# Side-chain substitutions in a minibinder against a Lysinibacillus AAA family ATPase

The target was an AAA family ATPase from Lysinibacillus, possibly a single domain of it.

Target sequence: MTRFCVLTIGKTHSGKSTFARSLEQMCQNCIVIDQDQQAQFLYDSYSKLIPNNGENTIKYKLTETLVQYAVDHTKFHIVLCNSNLNEFNRNRLIQRFNNSGFHIIIVKFDLPIEILESRINEARRDTSILRTVQTFKDVLNSQKDYQLKKSVEHAYKEFYVTNEIQVDSVLSELKNLLNG

Starting binder sequence: MTDDEMNEILEAFYDLIEEQGDEEMARAFIWMDDPELEEGLARQAPYAERHPDSLNDRQRAALDRYRAAYR

The predicted pose of the binder on its target:
């Protein structure tokens, strides 16, 4: 049975998390791992474990623990919901999952920056999970130069979301791949 | 910082982790959040400094350049 790792790529507020949650509800055989959820969980429930200064390795270790358990002890497809904008770091992640026997599916969210800025201005997202910057506008500014049109090497398949209309058709096609 | 400069810093960082054989940390560090990747590497620099012999001269210069930019 082919096992897929779905990797989202996109700037902040591109709709990656909403997309991933929808996919998980449509596919009984997949699990979403979203590092912002681990950050929020640590903040809400274990804030004493979050370092005031220095390395925030507890978030990375928590994410790694969830991923490795899903890889080793389930047959689920895995949906990794992160920005994944840096090509070098993304390629190391892809190689890890390829080496574990997964086929990589890429979902790129390439919305106009004006839409992302509008969403940030209207959003009520909790900024408490941000450690290195103060606002999501700062996050978007750090991401502004990433180019998303380039094909991802070693991907089994790539999907593109450039506007809100495409979301449902990409979800439906991806659902069919994961359920088949 | 340019994408090429960031990639050289990442190469140096991952080379260090692989050279030390610290599989738990190598697996954990793959999850650095790339919206703040530059700042995340600055937080991890003390880990890298404890093992300076693992890097070639080019990689060491890249890591030093990164630290100078952020501290």
């Amino acid at each position: 049975m082919t096992r897929f790792c779905v990797l989202t790529i996109g700037k902040t507020h591109s709709g990656k998390s909403t997309f991933a949650r929808s996919l998980e509800q449509m596919c009984q055989n997949c699990i979403v791992i979203d590092q912002d959820q681990q950050a929020q969980f640590l903040y809400d429930s274990y804030s004493k474990l979050i370092p005031n200064n220095g390395e925030n390795t507890i978030k990375y270790k928590l994410t790694e623990t969830l991923v490795q358990y899903a890889v080793d002890h389930t047959k689920f497809h895995i949906v990794l919901c992160n920005s994944n904008l840096n090509e070098f770091n993304r390629n190391r992640l892809i190689q890890r999952f390829n080496n574990s026997g997964f086929h990589i599916i890429i979902v790129k969210f390439d919305l106009p920056i004006e839409i992302l800025e509008s969403r940030i201005n209207e959003a009520r997202r909790d900024t408490s999970i941000l450690r290195t910057v103060q606002t999501f506008k700062d996050v978007l500014n750090s991401q502004k130069d990433y180019q998303l049109k380039k094909s991802v090497e070693h991907a089994y398949k790539e999907f593109y979301v450039t506007n809100e209309i495409q979301v449902d058709s990409v979800l439906s096609e991806l659902k069919n791949l994961l359920n088949g | 910082m340019t994408d090429d400069e960031m990639n050289e810093i990442l190469e140096a960082f991952y080379d260090l982790i692989e050279e030390q054989g610290d599989e738990e940390m190598a697996r954990a560090f793959i999850w650095m959040d790339d919206p703040e990747l530059e700042e995340g590497l600055a937080r991890q620099a003390p880990y890298a400094e404890r093992h300076p012999d693992s890097l070639n001269d080019r990689q060491r210069a890249a890591l030093d350049r990164y630290r100078a930019a952020y501290r």

All structures and binding outcomes described here were computed, not measured.

## 1. I30L and P35E

The variant carrying I30L and P35E was predicted to bind more tightly than the starting binder, and it became the parent sequence. In binder helix 2, L30 kept isoleucine's packing against target R92 and L93 but no longer reached R96. In helix 3, P35 had rested on target V139, whereas E35 hydrogen-bonded to target T12. Binder R27 also gained a salt bridge to target E64. The new polar contacts may have helped, though neither substitution was tested alone.

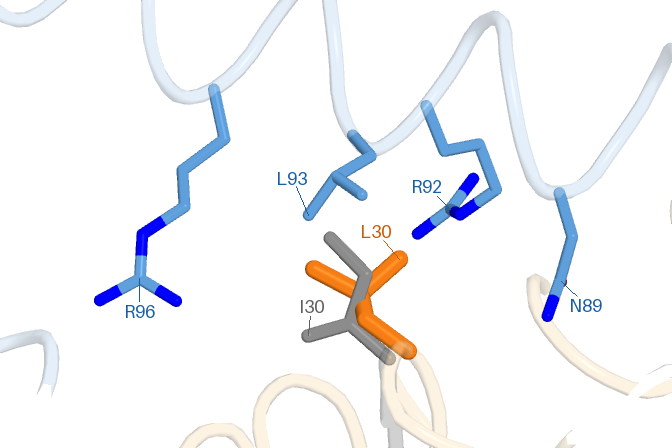
I30L beside target N89, R92, L93 and R96, with the old side chain gray, the new one orange and target residues blue. Dashes in these pictures mark polar contacts in a single prediction; only those that persist from model to model count as bonds in the text.

## 2. M32T and L37I

When M32T and L37I were introduced, predicted binding improved greatly, and both were carried forward. In the loop after helix 2, T32 preserved methionine's contact with target Y60 and added a hydrogen bond to target E55, which methionine's side chain cannot donate. I37 lay against target N86, as leucine had. Elsewhere, binder D15 paired with target R92, while binder E36 lost its salt bridge to target K59. The threonine hydroxyl was a plausible contributor to this joint gain.

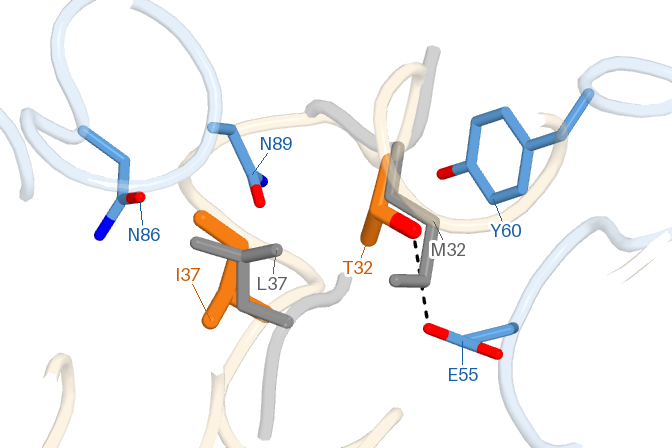
M32T and L37I near target E55, Y60, N86 and N89, with the old binder laid onto the new pose.

## 3. D3E and D34P

Applied to the parent sequence, D3E and D34P strongly disfavored binding in the prediction and were discarded. In helix 3, D34 had hydrogen-bonded to the backbone of target L85 and N86. Proline touched target L85 and Y146 but had no polar side chain to replace those bonds, a likely cost. In helix 1, position 3 went from no stable contact to lying against target Y146, close to the like charge of target E87.

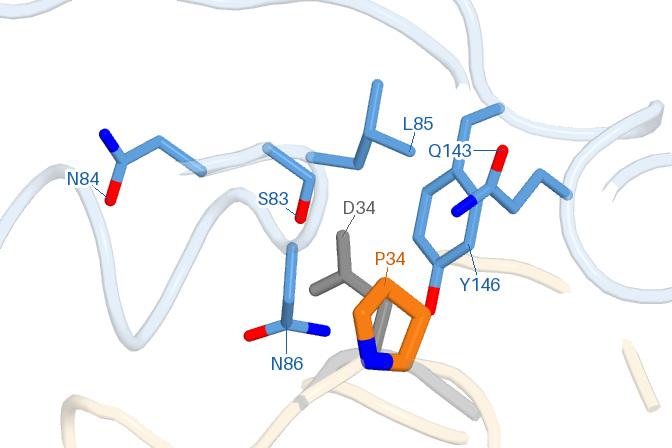
D34P beside target S83, N84, L85, N86, Q143 and Y146.

## 4. D33Q, E36A, E39H and R43A

The combination of D33Q, E36A, E39H and R43A was predicted to reduce affinity sharply and was not kept. Binder loop residue D33 had hydrogen-bonded to target Q35 and Y60 and formed a salt bridge with K59. The longer, neutral glutamine held no lasting contact. In helix 3, A36 lost glutamate's bonds to target N56, Y60 and R131, while H39 and A43 gave up hydrogen bonds to the backbone of target G54 and N53, respectively. The binder shifted position, probably because so many polar anchors disappeared together.

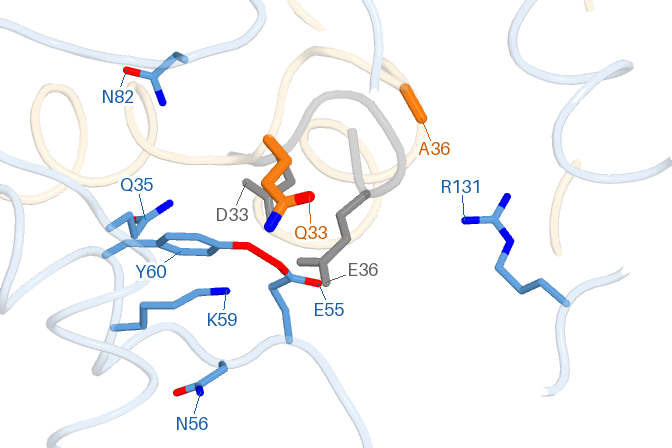
D33Q and E36A among target Q35, E55, N56, K59, Y60, N82 and R131.

## 5. L10Y, R27N, E35Q and G40L

With L10Y, R27N, E35Q and G40L, the variant was a much worse predicted binder than the parent sequence, which stayed in place. Binder N27 still touched target E64 but, being neutral, could not keep arginine's salt bridge. Y10 extended leucine's contact with target F88 to N89, while nearby binder N7 lost its hold on target N86 and F88. Position 35 only grazed the target before and after, and L40 settled against target E55. The added packing apparently did not offset the losses.

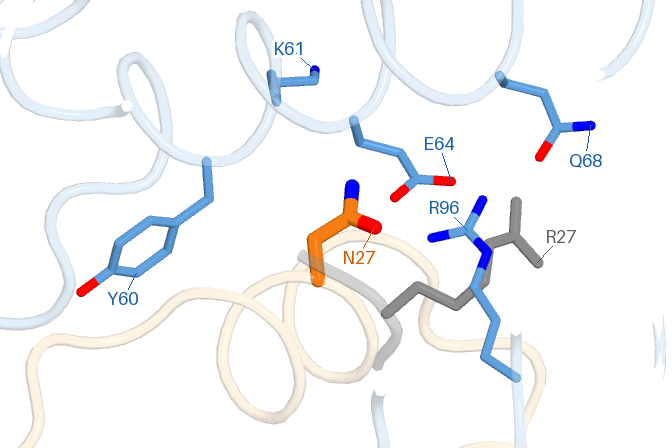
R27N near target Y60, K61, E64, Q68 and R96.

## 6. W31R and E36T

Under W31R and E36T, predicted binding suffered severely, and the pair was dropped. No reliable bound structure emerged, so only the old contacts could be interpreted. Binder W31 had nestled among target Y60, T63, E64, V67, L80 and L93 and hydrogen-bonded to E64. A charged, flexible arginine would probably fill that largely nonpolar pocket poorly. Threonine at binder position 36 also removed the charge that had paired with target R131.

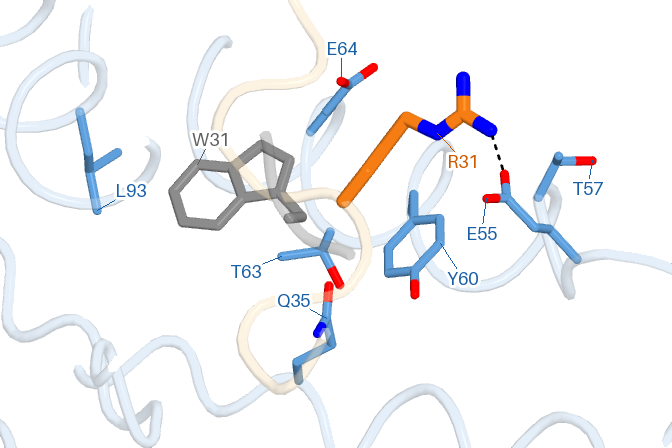
W31R with target Q35, E55, T57, Y60, T63, E64 and L93.

## 7. N7L and L30W

The variant with N7L and L30W was predicted to bind far more loosely than the parent sequence and was set aside. Its placement on the target was uncertain. Binder N7 had hydrogen-bonded to target N86, which a leucine side chain cannot do. Binder L30 had fitted against target N89, R92 and L93, where tryptophan may have been too bulky.

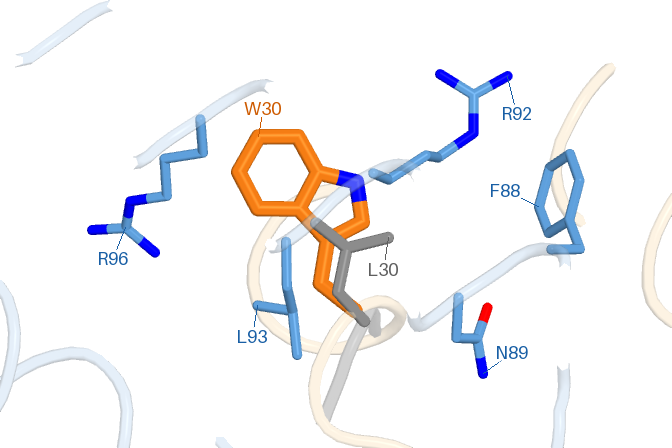
L30W beside target F88, N89, R92, L93 and R96.

## 8. D3E, M6K, Y14H and E39A

Once D3E, M6K, Y14H and E39A were introduced, computed binding improved, giving a new parent sequence. In binder helix 1, E3 hydrogen-bonded to target N86 and Y146, where the shorter aspartate had made no stable contact. H14 retained tyrosine's packing on target F88 and hydrogen-bonded to R92, which also gained a salt bridge from binder E11. K6, replacing a noncontacting methionine, merely brushed the target, and A39 surrendered a hydrogen bond to the backbone of target G54.

The richer polar network of helix 1 may have explained the gain. D3E had also appeared in variant 3, which suggested that D34P was the more likely liability there.

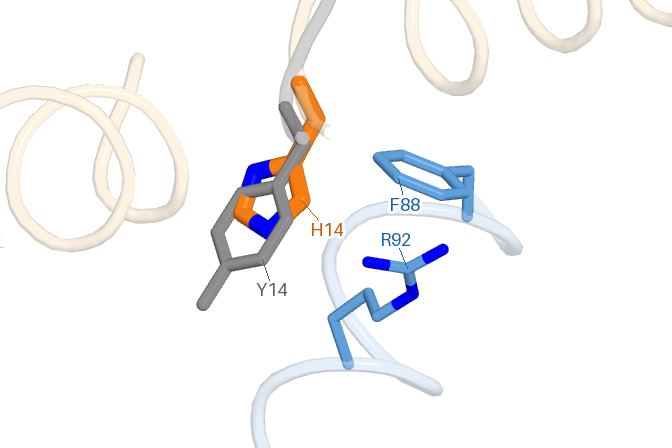
Y14H beside target F88 and R92.

## 9. Q44L and D64E

Applied to the parent sequence, Q44L and D64E were about neutral for predicted binding and were not adopted. Neither binder position, in helices 3 and 4 respectively, held a contact with the target before or after. Target R92 lost its salt bridge to binder E11 and gained one to E18, perhaps an even exchange.

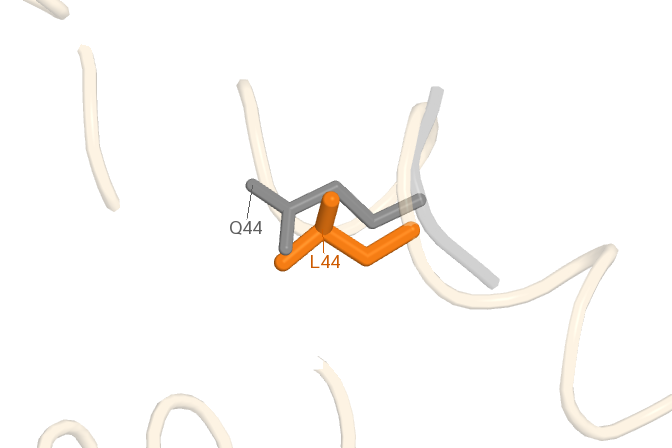
Q44L, with no target residue close enough to be drawn.

## 10. E11H, R27M, L30K and D34Y

The set E11H, R27M, L30K and D34Y was classed as strongly affinity-reducing in the prediction and was rejected. It gave no dependable model of the complex. Binder E11 and R27 had formed salt bridges to target R92 and E64, respectively, and D34 had hydrogen-bonded along target S83 to N86. Their replacements removed those charges, while K30 would have put a positive charge near target R92. Any of these could have been responsible.

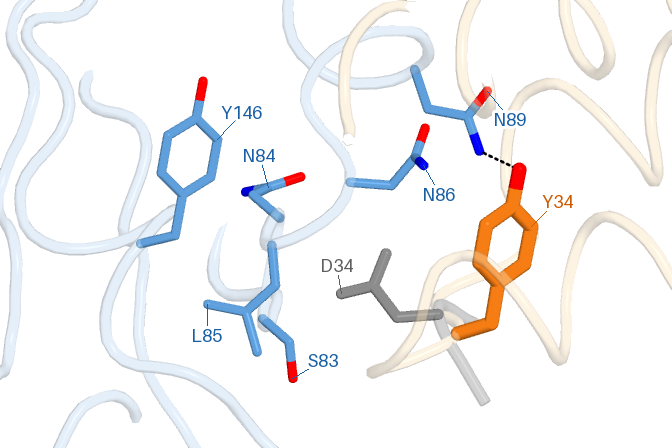
D34Y near target S83, N84, L85, N86, N89 and Y146.

## 11. P46A and Y66F

The P46A and Y66F variant was a worse predicted binder than the parent sequence and was not retained. These binder positions, in helices 3 and 4, made no persistent target contact in either form. Binder M25, A28 and D34 lost contacts with target K61, Y60 and S83, respectively. An indirect effect on the binder's shape was possible, but the contacts did not reveal the cause.

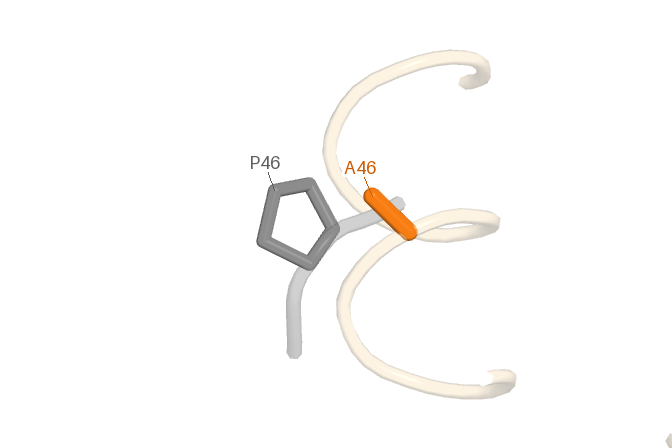
P46A, with no target residue near enough to be shown.

## 12. A28V and E36Y

With A28V and E36Y, predicted binding was essentially unaffected, and the parent sequence stood. In binder helix 2, V28 kept alanine's contacts with target Y60 and K61 and also reached E64. Binder E36 had been hydrogen-bonding to target T132, whereas tyrosine lay against target G54 and E55. New packing may have balanced the lost bonds, so glutamate was not indispensable at position 36 in this setting.

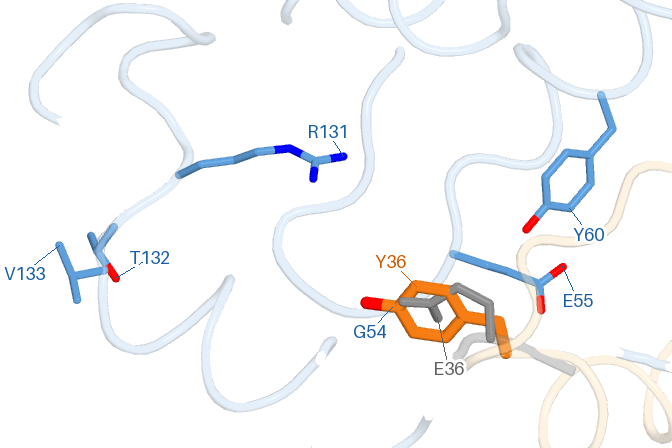
E36Y among target G54, E55, Y60, R131, T132 and V133.

## 13. E11Y and E36V

The variant bearing E11Y and E36V was predicted to bind much more loosely than the parent sequence and was abandoned. No trustworthy binding arrangement was found. Tyrosine could not reproduce the salt bridge from binder E11 to target R92. Valine could not form the side-chain hydrogen bonds of binder E36 to target T132, and it was perhaps too short to pack as Y36 had.

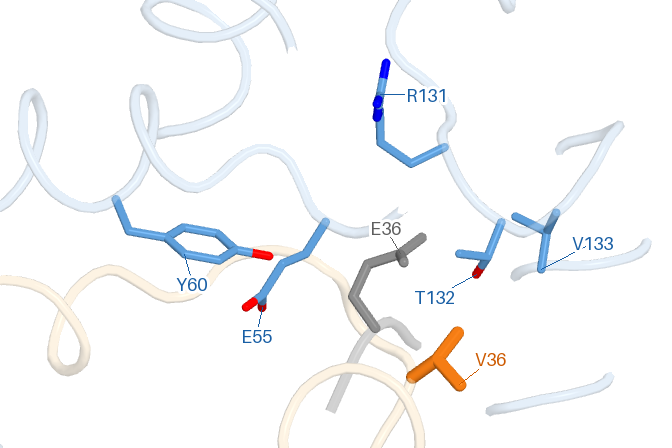
E36V near target E55, Y60, R131, T132 and V133, with the variant laid onto the earlier design's pose.

## 14. D15W and D33P

When D15W and D33P were introduced, predicted binding weakened greatly, and neither was carried forward. The complex could not be modelled with confidence. Tryptophan removed the charge through which binder D15 had paired with target R92. Proline removed the carboxylate of binder D33 that had engaged target Q35 and K59, and it may also have distorted the loop backbone that bonded to target Y60.

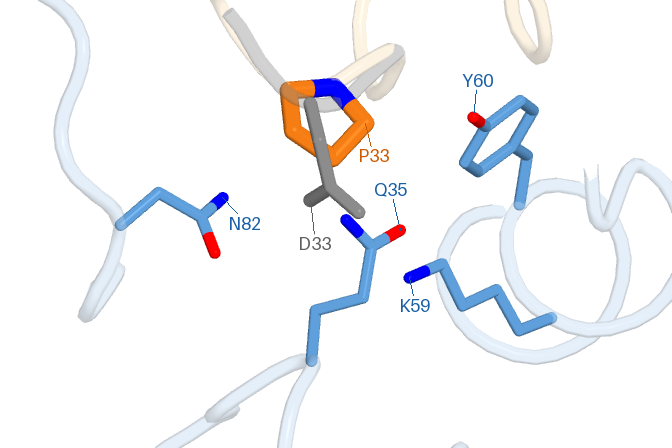
D33P beside target Q35, K59, Y60 and N82.

## 15. E11K and A28P

Applied to the parent sequence, E11K and A28P heavily disfavored predicted binding and were discarded. Binder K11 still lay against target F88, but the salt bridge to R92 became a meeting of like charges. Binder P28 kept alanine's contacts with target Y60 and K61, although proline lacks the backbone NH that stabilizes a helix. Repulsion, helix strain or both may have caused the decline.

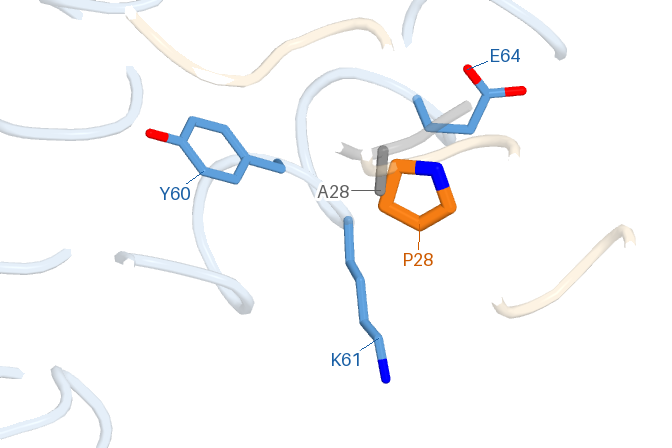
A28P beside target Y60, K61 and E64.

## The best design and the target's preferences

Variant 8 was the best overall, with a confidently modelled interface and far better predicted binding than the starting design. It carried D3E, M6K, Y14H, I30L, M32T, P35E, L37I and E39A.

Final binder sequence: MTEDEKNEILEAFHDLIEEQGDEEMARAFLWTDDEEIEAGLARQAPYAERHPDSLNDRQRAALDRYRAAYR

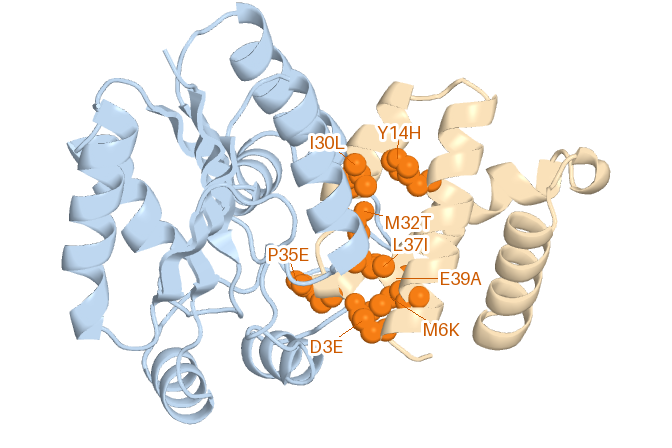
The final complex, with the target pale blue, the binder pale orange and side chains differing from the start as orange spheres.

Because substitutions came in groups, the preference at each position remained an inference. At the center, the predictions favored binder W31 in the pocket lined by target Y60, V67, L80 and L93, flanked by a medium-sized hydrophobic residue at 30 and threonine at 32. They favored short acidic side chains next, with binder D33 facing target Q35 and K59, and D34 facing target S83 to N86.

Along binder helix 1, the favored pattern was hydrogen-bonding residues at 3 and 7 for target N86, L10 and H14 against target F88, and acidic residues at 11 and 15 for target R92. In helix 2, a positive residue at 27 complemented target E64. Binder positions 28 and 36 accepted valine and tyrosine together.

The predictions argued against proline at binder positions 28, 33 and 34, great bulk at 30, charge in the tryptophan pocket, and new positive charge facing target R92.